Editing an antibody against a Bradyrhizobium CdiI protein

The target is a CdiI immunity protein domain-containing protein from an unclassified Bradyrhizobium.

Target sequence: MGRTGQRQMKPIDPIQYPLFNRMVVGLFQGVGRSFSSEDQLPAFLLEFFHESEIERLLTELQQIASKNLSDREWEKFWYRGPAYSFPKNAESSNRLVRLVVKEILDRRTRKAG

Starting antibody Fv, numbered sequentially along each chain: VH: QVQLVQSGAEVKKPGSSVKVSCKASGGSFSTSAISWVRQAPGQGLEWMGWIFPLLDMFNYAQKFQGRVIITADESSNTAYMELNSLKSEDTAVYYCAKIDDLSSSSRPSRSGGGLDIWGQGTMVTVSS VL: DIVLTQTPLSLPVSLGDQASISCRSSQSTDDDDIINGLHWYLQKPGQSPKLLIYKASNRASGVPDRFSGSGSGTDFTLKISRVEAEDLGVYFCSQTTFSPTYTFGAGTKLELK

Predicted starting complex, target first:
Amino acid sequence: MGRTGQRQMKPIDPIQYPLFNRMVVGLFQGVGRSFSSEDQLPAFLLEFFHESEIERLLTELQQIASKNLSDREWEKFWYRGPAYSFPKNAESSNRLVRLVVKEILDRRTRKAG
Amino acid sequence: QVQLVQSGAEVKKPGSSVKVSCKASGGSFSTSAISWVRQAPGQGLEWMGWIFPLLDMFNYAQKFQGRVIITADESSNTAYMELNSLKSEDTAVYYCAKIDDLSSSSRPSRSGGGLDIWGQGTMVTVSS
Amino acid sequence: DIVLTQTPLSLPVSLGDQASISCRSSQSTDDDDIINGLHWYLQKPGQSPKLLIYKASNRASGVPDRFSGSGSGTDFTLKISRVEAEDLGVYFCSQTTFSPTYTFGAGTKLELK
Repeated sequence: MGRTGQRQMKPIDPIQYPLFNRMVVGLFQGVGRSFSSEDQLPAFLLEFFHESEIERLLTELQQIASKNLSDREWEKFWYRGPAYSFPKNAESSNRLVRLVVKEILDRRTRKAG
Repeated sequence: QVQLVQSGAEVKKPGSSVKVSCKASGGSFSTSAISWVRQAPGQGLEWMGWIFPLLDMFNYAQKFQGRVIITADESSNTAYMELNSLKSEDTAVYYCAKIDDLSSSSRPSRSGGGLDIWGQGTMVTVSS
Repeated sequence: DIVLTQTPLSLPVSLGDQASISCRSSQSTDDDDIINGLHWYLQKPGQSPKLLIYKASNRASGVPDRFSGSGSGTDFTLKISRVEAEDLGVYFCSQTTFSPTYTFGAGTKLELK
């Protein structure tokens, strides 16, 4: 805990997260839709993924979350990626990541039960 | 069904600001994009920007960049449009509008739907 | 940037007439993305705009079947088979794209001769 700067954050590059990139291209379509609950947005985004890809997407999401990106780091990450529109700060960006992770994990629970 | 109810008419002096509210009821607020559209007297419709409240995603028309601030408060289901540095040319009716088109194709599409829920409009008059 | 050009700007009619209103996009809309984003609205005097047609040809809920939309490429048309008094007002076309913006045409006023 006494280490300076907590951790050296390496530059995050969207090229390392191809499934995340594909997911966020679909994020713009939220403008053309209405959802009755928060969980419908991530469910919509996951419709574009084969079952075998969802585990890899989960890995990418967890890696992104582990970086603890700041507002500025998220902004740079978004601008270097393919999204047409995106959350404007770290809190909202992390909320997107958490919503998708939660939906993936909830699907696992439904399958296991 | 979904309704959008806006704040009342305002009379403003040039150089001041206005903040118009748009309260949503009867539907999911945070998971729908809300647009702001204005109409000067006798003129056509002019889109100003939108917000998707769940993710604080927003975008402004280039003409209003730097003067408009669009925000949302999920706890009160209310969106706001603030327009700064008012001029007489900003005299208009300001509408909020949202997409509630559940007939969107099951096939993924990059285009959006139409604005099918509109507020009643808020007249803003800018005069010296 | 996309410009929508409506013609005519004023359309005088008698009740019972067939009416036709055109909207031309400055960029081709033949691919699925652009044609899906073209919409038509009616604004009656003193009222908010009301969605009539979405995605070029789909009637919104409660819109009578005397309204029809069609078009491809850069040219789109709204037709009214038999104009009724409640149809009088200003018709706007609009477009949305992957740049999450809305563009409106200048409007066509449908009015009695």

Every structure and outcome here comes from computation, not from measurement.

Problem: Heavy L54 and L55 in CDR-H2 touch target E38, P87, R95 and L96, while light F98 meets target Y84. Do heavy L54I, heavy L55P and light F98H make the antibody a weaker binder?

Solution: Yes, far weaker by prediction, with no reliable bound structure. Proline may distort the loop, but the edits cannot be separated. The starting design remains the current lead.

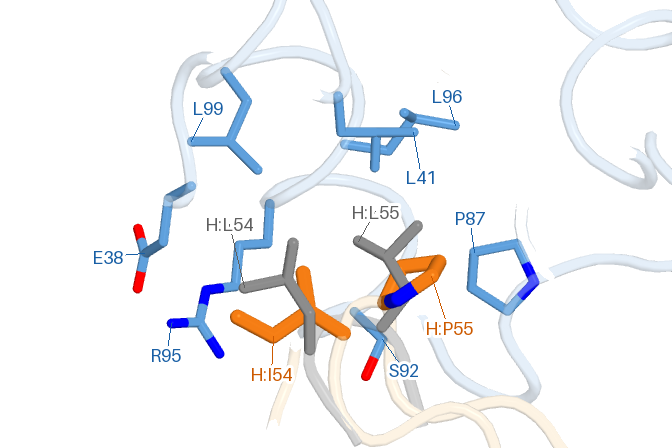
Heavy L54I and L55P overlaid on the earlier pose near target R95 and L96, with old side chains gray, new ones orange and target residues blue. Each close-up shows one of several predicted models, with close polar atoms joined by dashes; a bond that most other predictions lack is treated as absent in the text.

Problem: Heavy F58 rests against target K88, and light S99 has no steady contact. With heavy F58P and light S99T, which way would binding move?

Solution: Upward, most likely, and this mutant becomes the current lead. Heavy P58 makes a backbone hydrogen bond to target S85, and light T99 reaches target Y84. Proline may steady CDR-H2 beside this target loop, though either edit could be responsible.

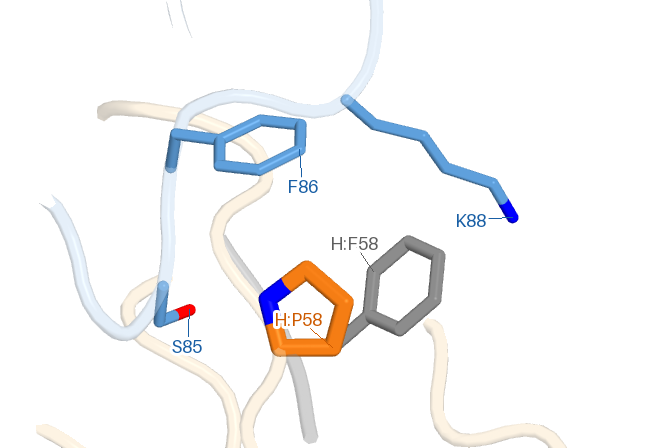
Heavy F58P near target S85, F86 and K88.

Problem: Heavy L54 lies against target E38, R95 and L99. In CDR-H3, heavy R110 has no steady contact and G113 grazes target G32. If we swap in heavy L54Q, R110Q and G113Y, does the hold change?

Solution: Yes, the predicted hold is far poorer, and no dependable pose emerges. Glutamine may be too polar for the leucine's seat, or tyrosine too bulky in place of glycine.

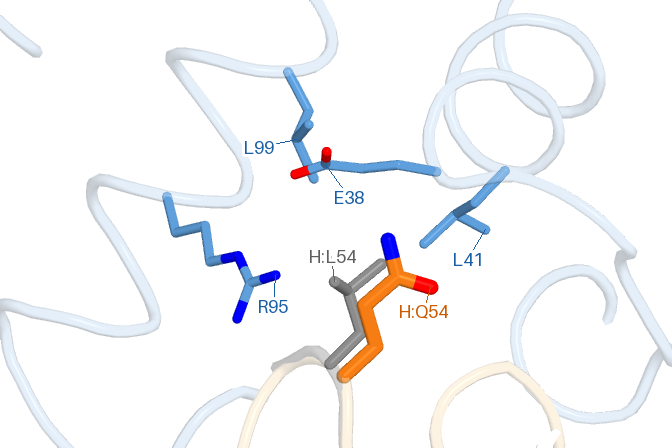
Heavy L54Q near target E38, L41, R95 and L99.

Problem: Heavy A33 in CDR-H1 brushes target V31 and R33, while heavy P108 and light T101 lack steady contacts. Do heavy A33T, heavy P108R and light T101I weaken binding?

Solution: No, it is predicted to strengthen, and the current lead takes all three edits. Heavy T33 hydrogen-bonds to the backbone of target V31 and R33, and through its own backbone to S34. Heavy R108 meets target F48, and light I101 meets F28, although heavy P58 loses its hydrogen bond. A small hydroxyl beside exposed backbone and added cover for aromatic rings could each help.

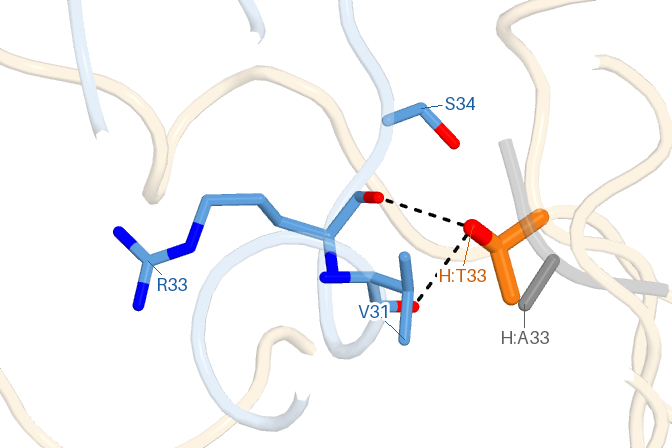
Heavy A33T near target V31, R33 and S34.

Problem: Heavy L54 still lies against target E38, R95 and L99, heavy D101 touches S34, and heavy S106 skims E47. Where would heavy L54D, D101Y and S106Y send binding?

Solution: Steeply downward, most likely, and the model cannot place the antibody with confidence. Aspartate might pair with target R95, but it brings negative charge near E38 and removes nonpolar surface. The tyrosines may also contribute.

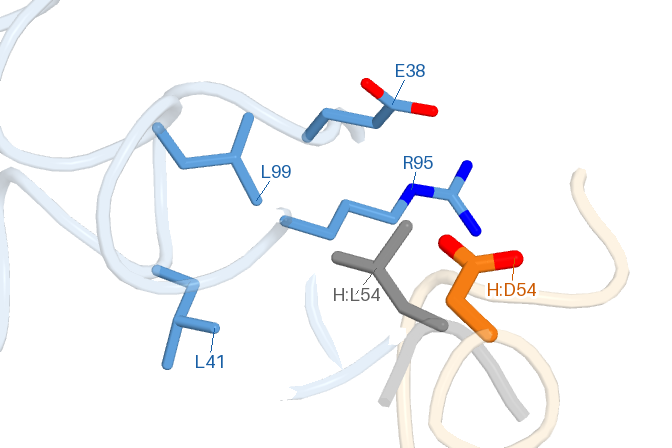
Heavy L54D overlaid on the earlier pose near target E38, R95 and L99.

Problem: Heavy N59 hydrogen-bonds to target S85. Heavy I99 touches target G32 and R33, and its backbone bonds to S34. With heavy N59L and I99G, does the antibody hold on differently?

Solution: Not really; the prediction is about level, so the current lead stays. Heavy L59 leans on target Y84 and S85, and heavy G99 keeps the bond to S34. The backbone at heavy 99 may matter more than the side chain.

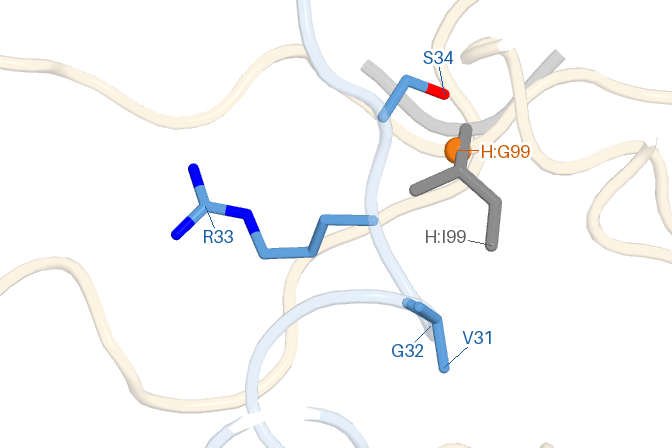
Heavy I99G near target G32, R33 and S34.

Problem: Heavy R110 now touches target Q29, heavy S109 grazes it, and heavy L54 keeps its seat by target L99. Do heavy L54K, S109A and R110K make a weaker binder?

Solution: Yes, much weaker in the model, with no trustworthy pose. Lysine at heavy 54 could meet target E38, but it also approaches positive R95. Neither charge seems to replace leucine, although other edits accompany both.

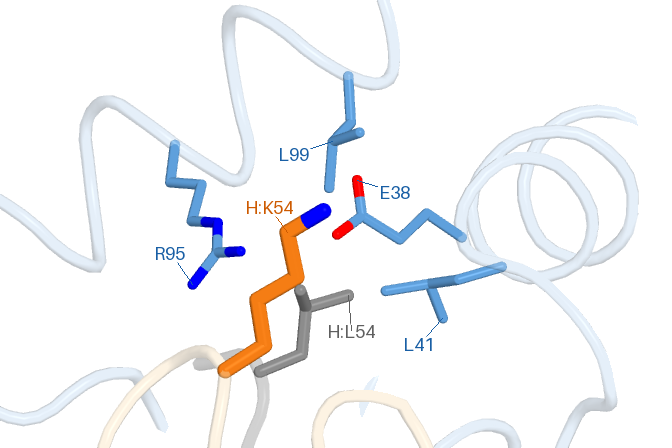
Heavy L54K overlaid on the earlier pose near target E38, R95 and L99.

Problem: Heavy T33 bonds to the target backbone at V31 and R33, while heavy S109 and R110 sit by Q29. Which direction would binding take with heavy T33R, S109Y and R110K?

Solution: Far downward, most likely, and the bound structure is uncertain. Arginine is probably too long for threonine's close fit. Heavy R110K appears in the previous mutant too, so it is also suspect.

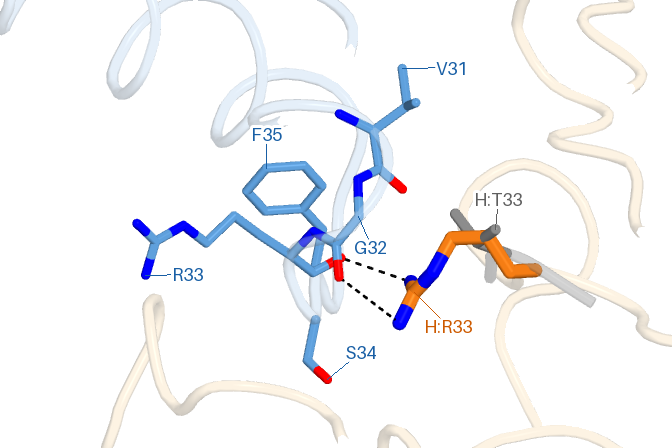
Heavy T33R near target V31, R33 and S34.

Problem: Heavy F52 contacts target V31, F35 and L41, heavy N59 bonds to S85, and heavy R108 touches F48. Do heavy F52L, N59P and R108I change the hold?

Solution: Yes, predicted binding drops sharply, leaving no convincing pose. Leucine may underfill the ring's hydrophobic patch, or a proline next to heavy P58 may strain the loop.

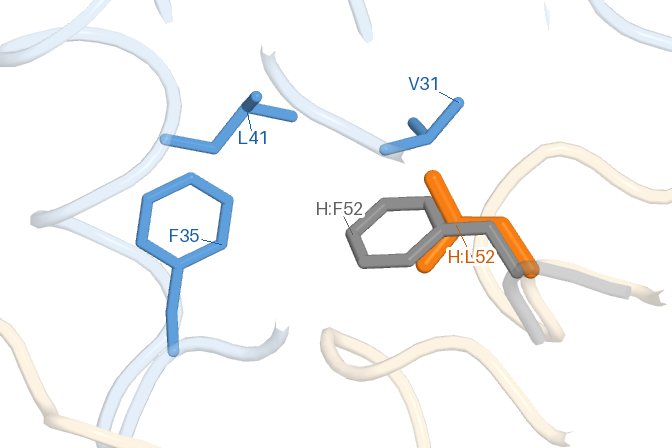
Heavy F52L overlaid on the earlier pose near target V31, F35 and L41.

Problem: Heavy S28 skims target F35 and S36, heavy D100 shares a backbone hydrogen bond with S34, and heavy S109 grazes Q29. Do heavy S28N, D100R and S109G weaken binding?

Solution: No, predicted binding is essentially unchanged, and the current lead stands. Heavy N28 settles against target S36, heavy R100 only brushes S34, and heavy G109 has no steady partner. Gains and losses may cancel.

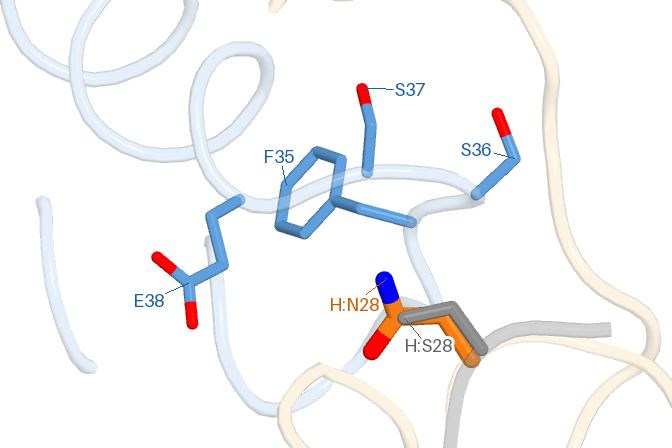
Heavy S28N near target F35 and S36.

Problem: Heavy L55 sits among target L41, P87 and L96, and heavy N59 bonds to S85. If the current lead acquires heavy L55I and N59Y, where does binding go?

Solution: Probably nowhere, so neither edit is kept. Heavy I55 trades target L41 for L27, and heavy Y59 lies against Y84 and S85, while heavy T33 loses its hydrogen bonds. Isoleucine apparently preserves the nonpolar fit.

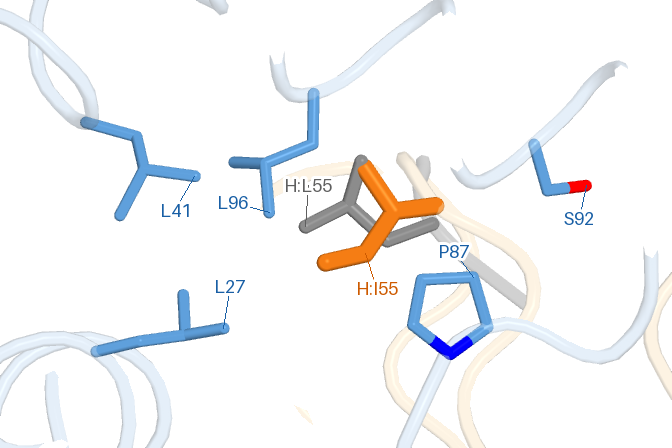
Heavy L55I near target L27, L41, P87 and L96.

Problem: Heavy T33 bonds to target V31, R33 and S34, and heavy S103 just reaches R33. Does the antibody hold on differently with heavy T33E and S103M?

Solution: Yes, its modelled hold is far weaker. Heavy E33 only grazes target V31 and R33, heavy M103 finds no steady contact, and heavy D100 loses its bond to S34. Glutamate is long and cannot donate hydrogen bonds as threonine does, which may explain the loss.

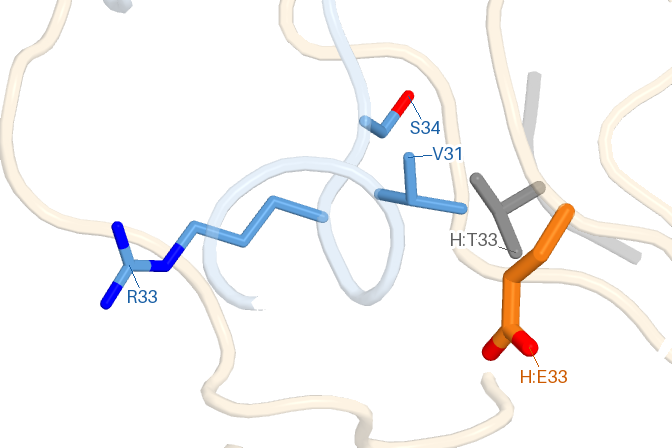
Heavy T33E near target V31, R33 and S34.

Problem: Heavy F52 covers target V31, F35 and L41. Heavy I99 touches target G32 and R33, and heavy G113 bonds backbone to backbone with G32. Do heavy F52Q, I99W and G113Q make a weaker binder?

Solution: Yes, far weaker by prediction, with the pose unresolved. Glutamine suits a hydrophobic patch poorly, and the larger CDR-H3 side chains may crowd target G32.

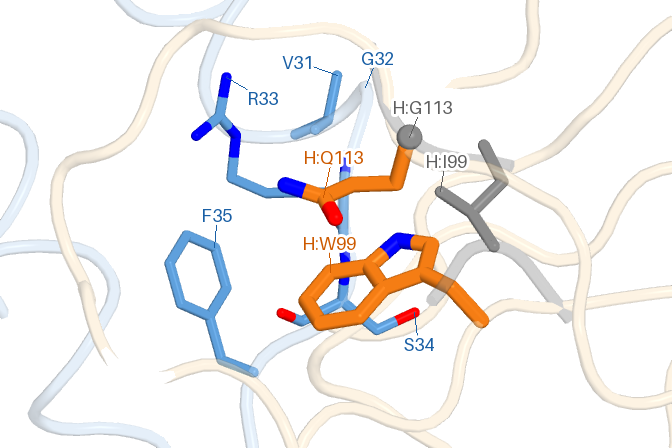
Heavy I99W and G113Q overlaid on the earlier pose near target G32, R33 and S34.

Problem: Heavy L54 reaches target E38, R95 and L99, and heavy I99 meets G32, R33 and S34. Which way would heavy L54V and I99L move binding?

Solution: Downward, most likely. Heavy V54 keeps target E38 and R95 but loses L99, and heavy L99 retains only target G32. Valine may be too short, although the lost contacts around target R33 and S34 could matter as much.

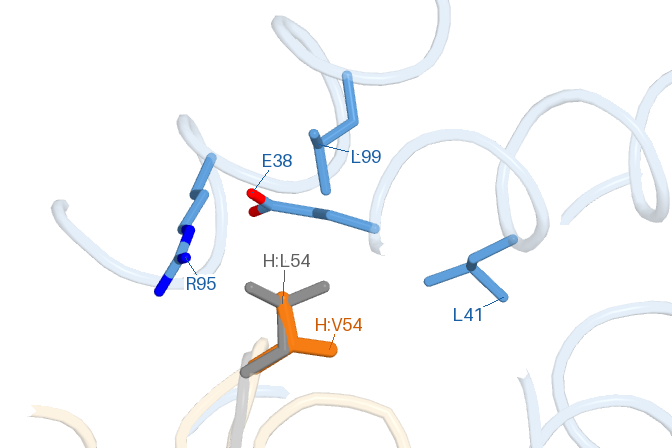
Heavy L54V near target E38, R95 and L99.

Problem: Heavy D100 bonds through its backbone to target S34, and heavy S109 skims Q29. If we swap in heavy D100S and S109D, is the hold any different?

Solution: Yes, it is predicted to loosen. Heavy D109 gains a backbone hydrogen bond to target R33, but heavy S100 only grazes S34, and heavy T33 loses its bonds to R33 and S34. Heavy D100R loses the same S34 bond without a net cost, so that loss alone does not explain this result.

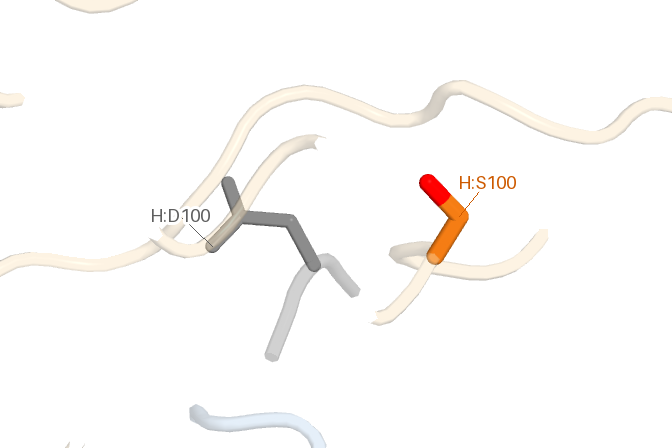
Heavy D100S, with no target residue close enough to draw.

The best design carries heavy A33T, F58P and P108R with light S99T and I101 in place of T101, and its predicted binding is far better than the start's.

Final sequence: VH: QVQLVQSGAEVKKPGSSVKVSCKASGGSFSTSTISWVRQAPGQGLEWMGWIFPLLDMPNYAQKFQGRVIITADESSNTAYMELNSLKSEDTAVYYCAKIDDLSSSSRRSRSGGGLDIWGQGTMVTVSS VL: DIVLTQTPLSLPVSLGDQASISCRSSQSTDDDDIINGLHWYLQKPGQSPKLLIYKASNRASGVPDRFSGSGSGTDFTLKISRVEAEDLGVYFCSQTTFTPIYTFGAGTKLELK

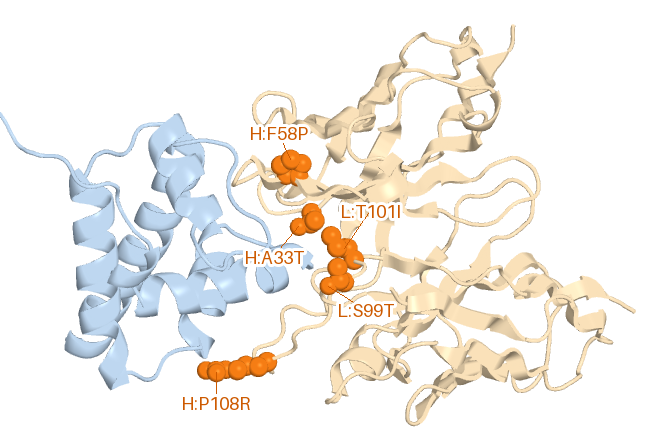
The final complex, with the target pale blue, the antibody pale orange and changed side chains as orange spheres.

The predictions favor a hydrophobic CDR-H2: phenylalanine at heavy 52 against target V31, F35 and L41, leucine at 54 reaching target L99, and leucine or isoleucine at 55 by target P87 and L96. Heavy M57 covers target L27 and S85 to P87, and heavy E74 forms a salt bridge with R95, though neither is tested.

Along target V31 to F35, they favor close hydrogen bonding, with small threonine at heavy 33, glycine at 113, and support from heavy T31, I99 and D100. Heavy P58 and R108 and light T99 and I101 are favored only as parts of combined edits. Heavy 59 accepts asparagine, leucine or tyrosine.

The predictions argue against polar or shorter replacements at heavy 52 and 54, long charged residues at heavy 33, and bulk near target G32, with the caution that every mutant changes several positions at once.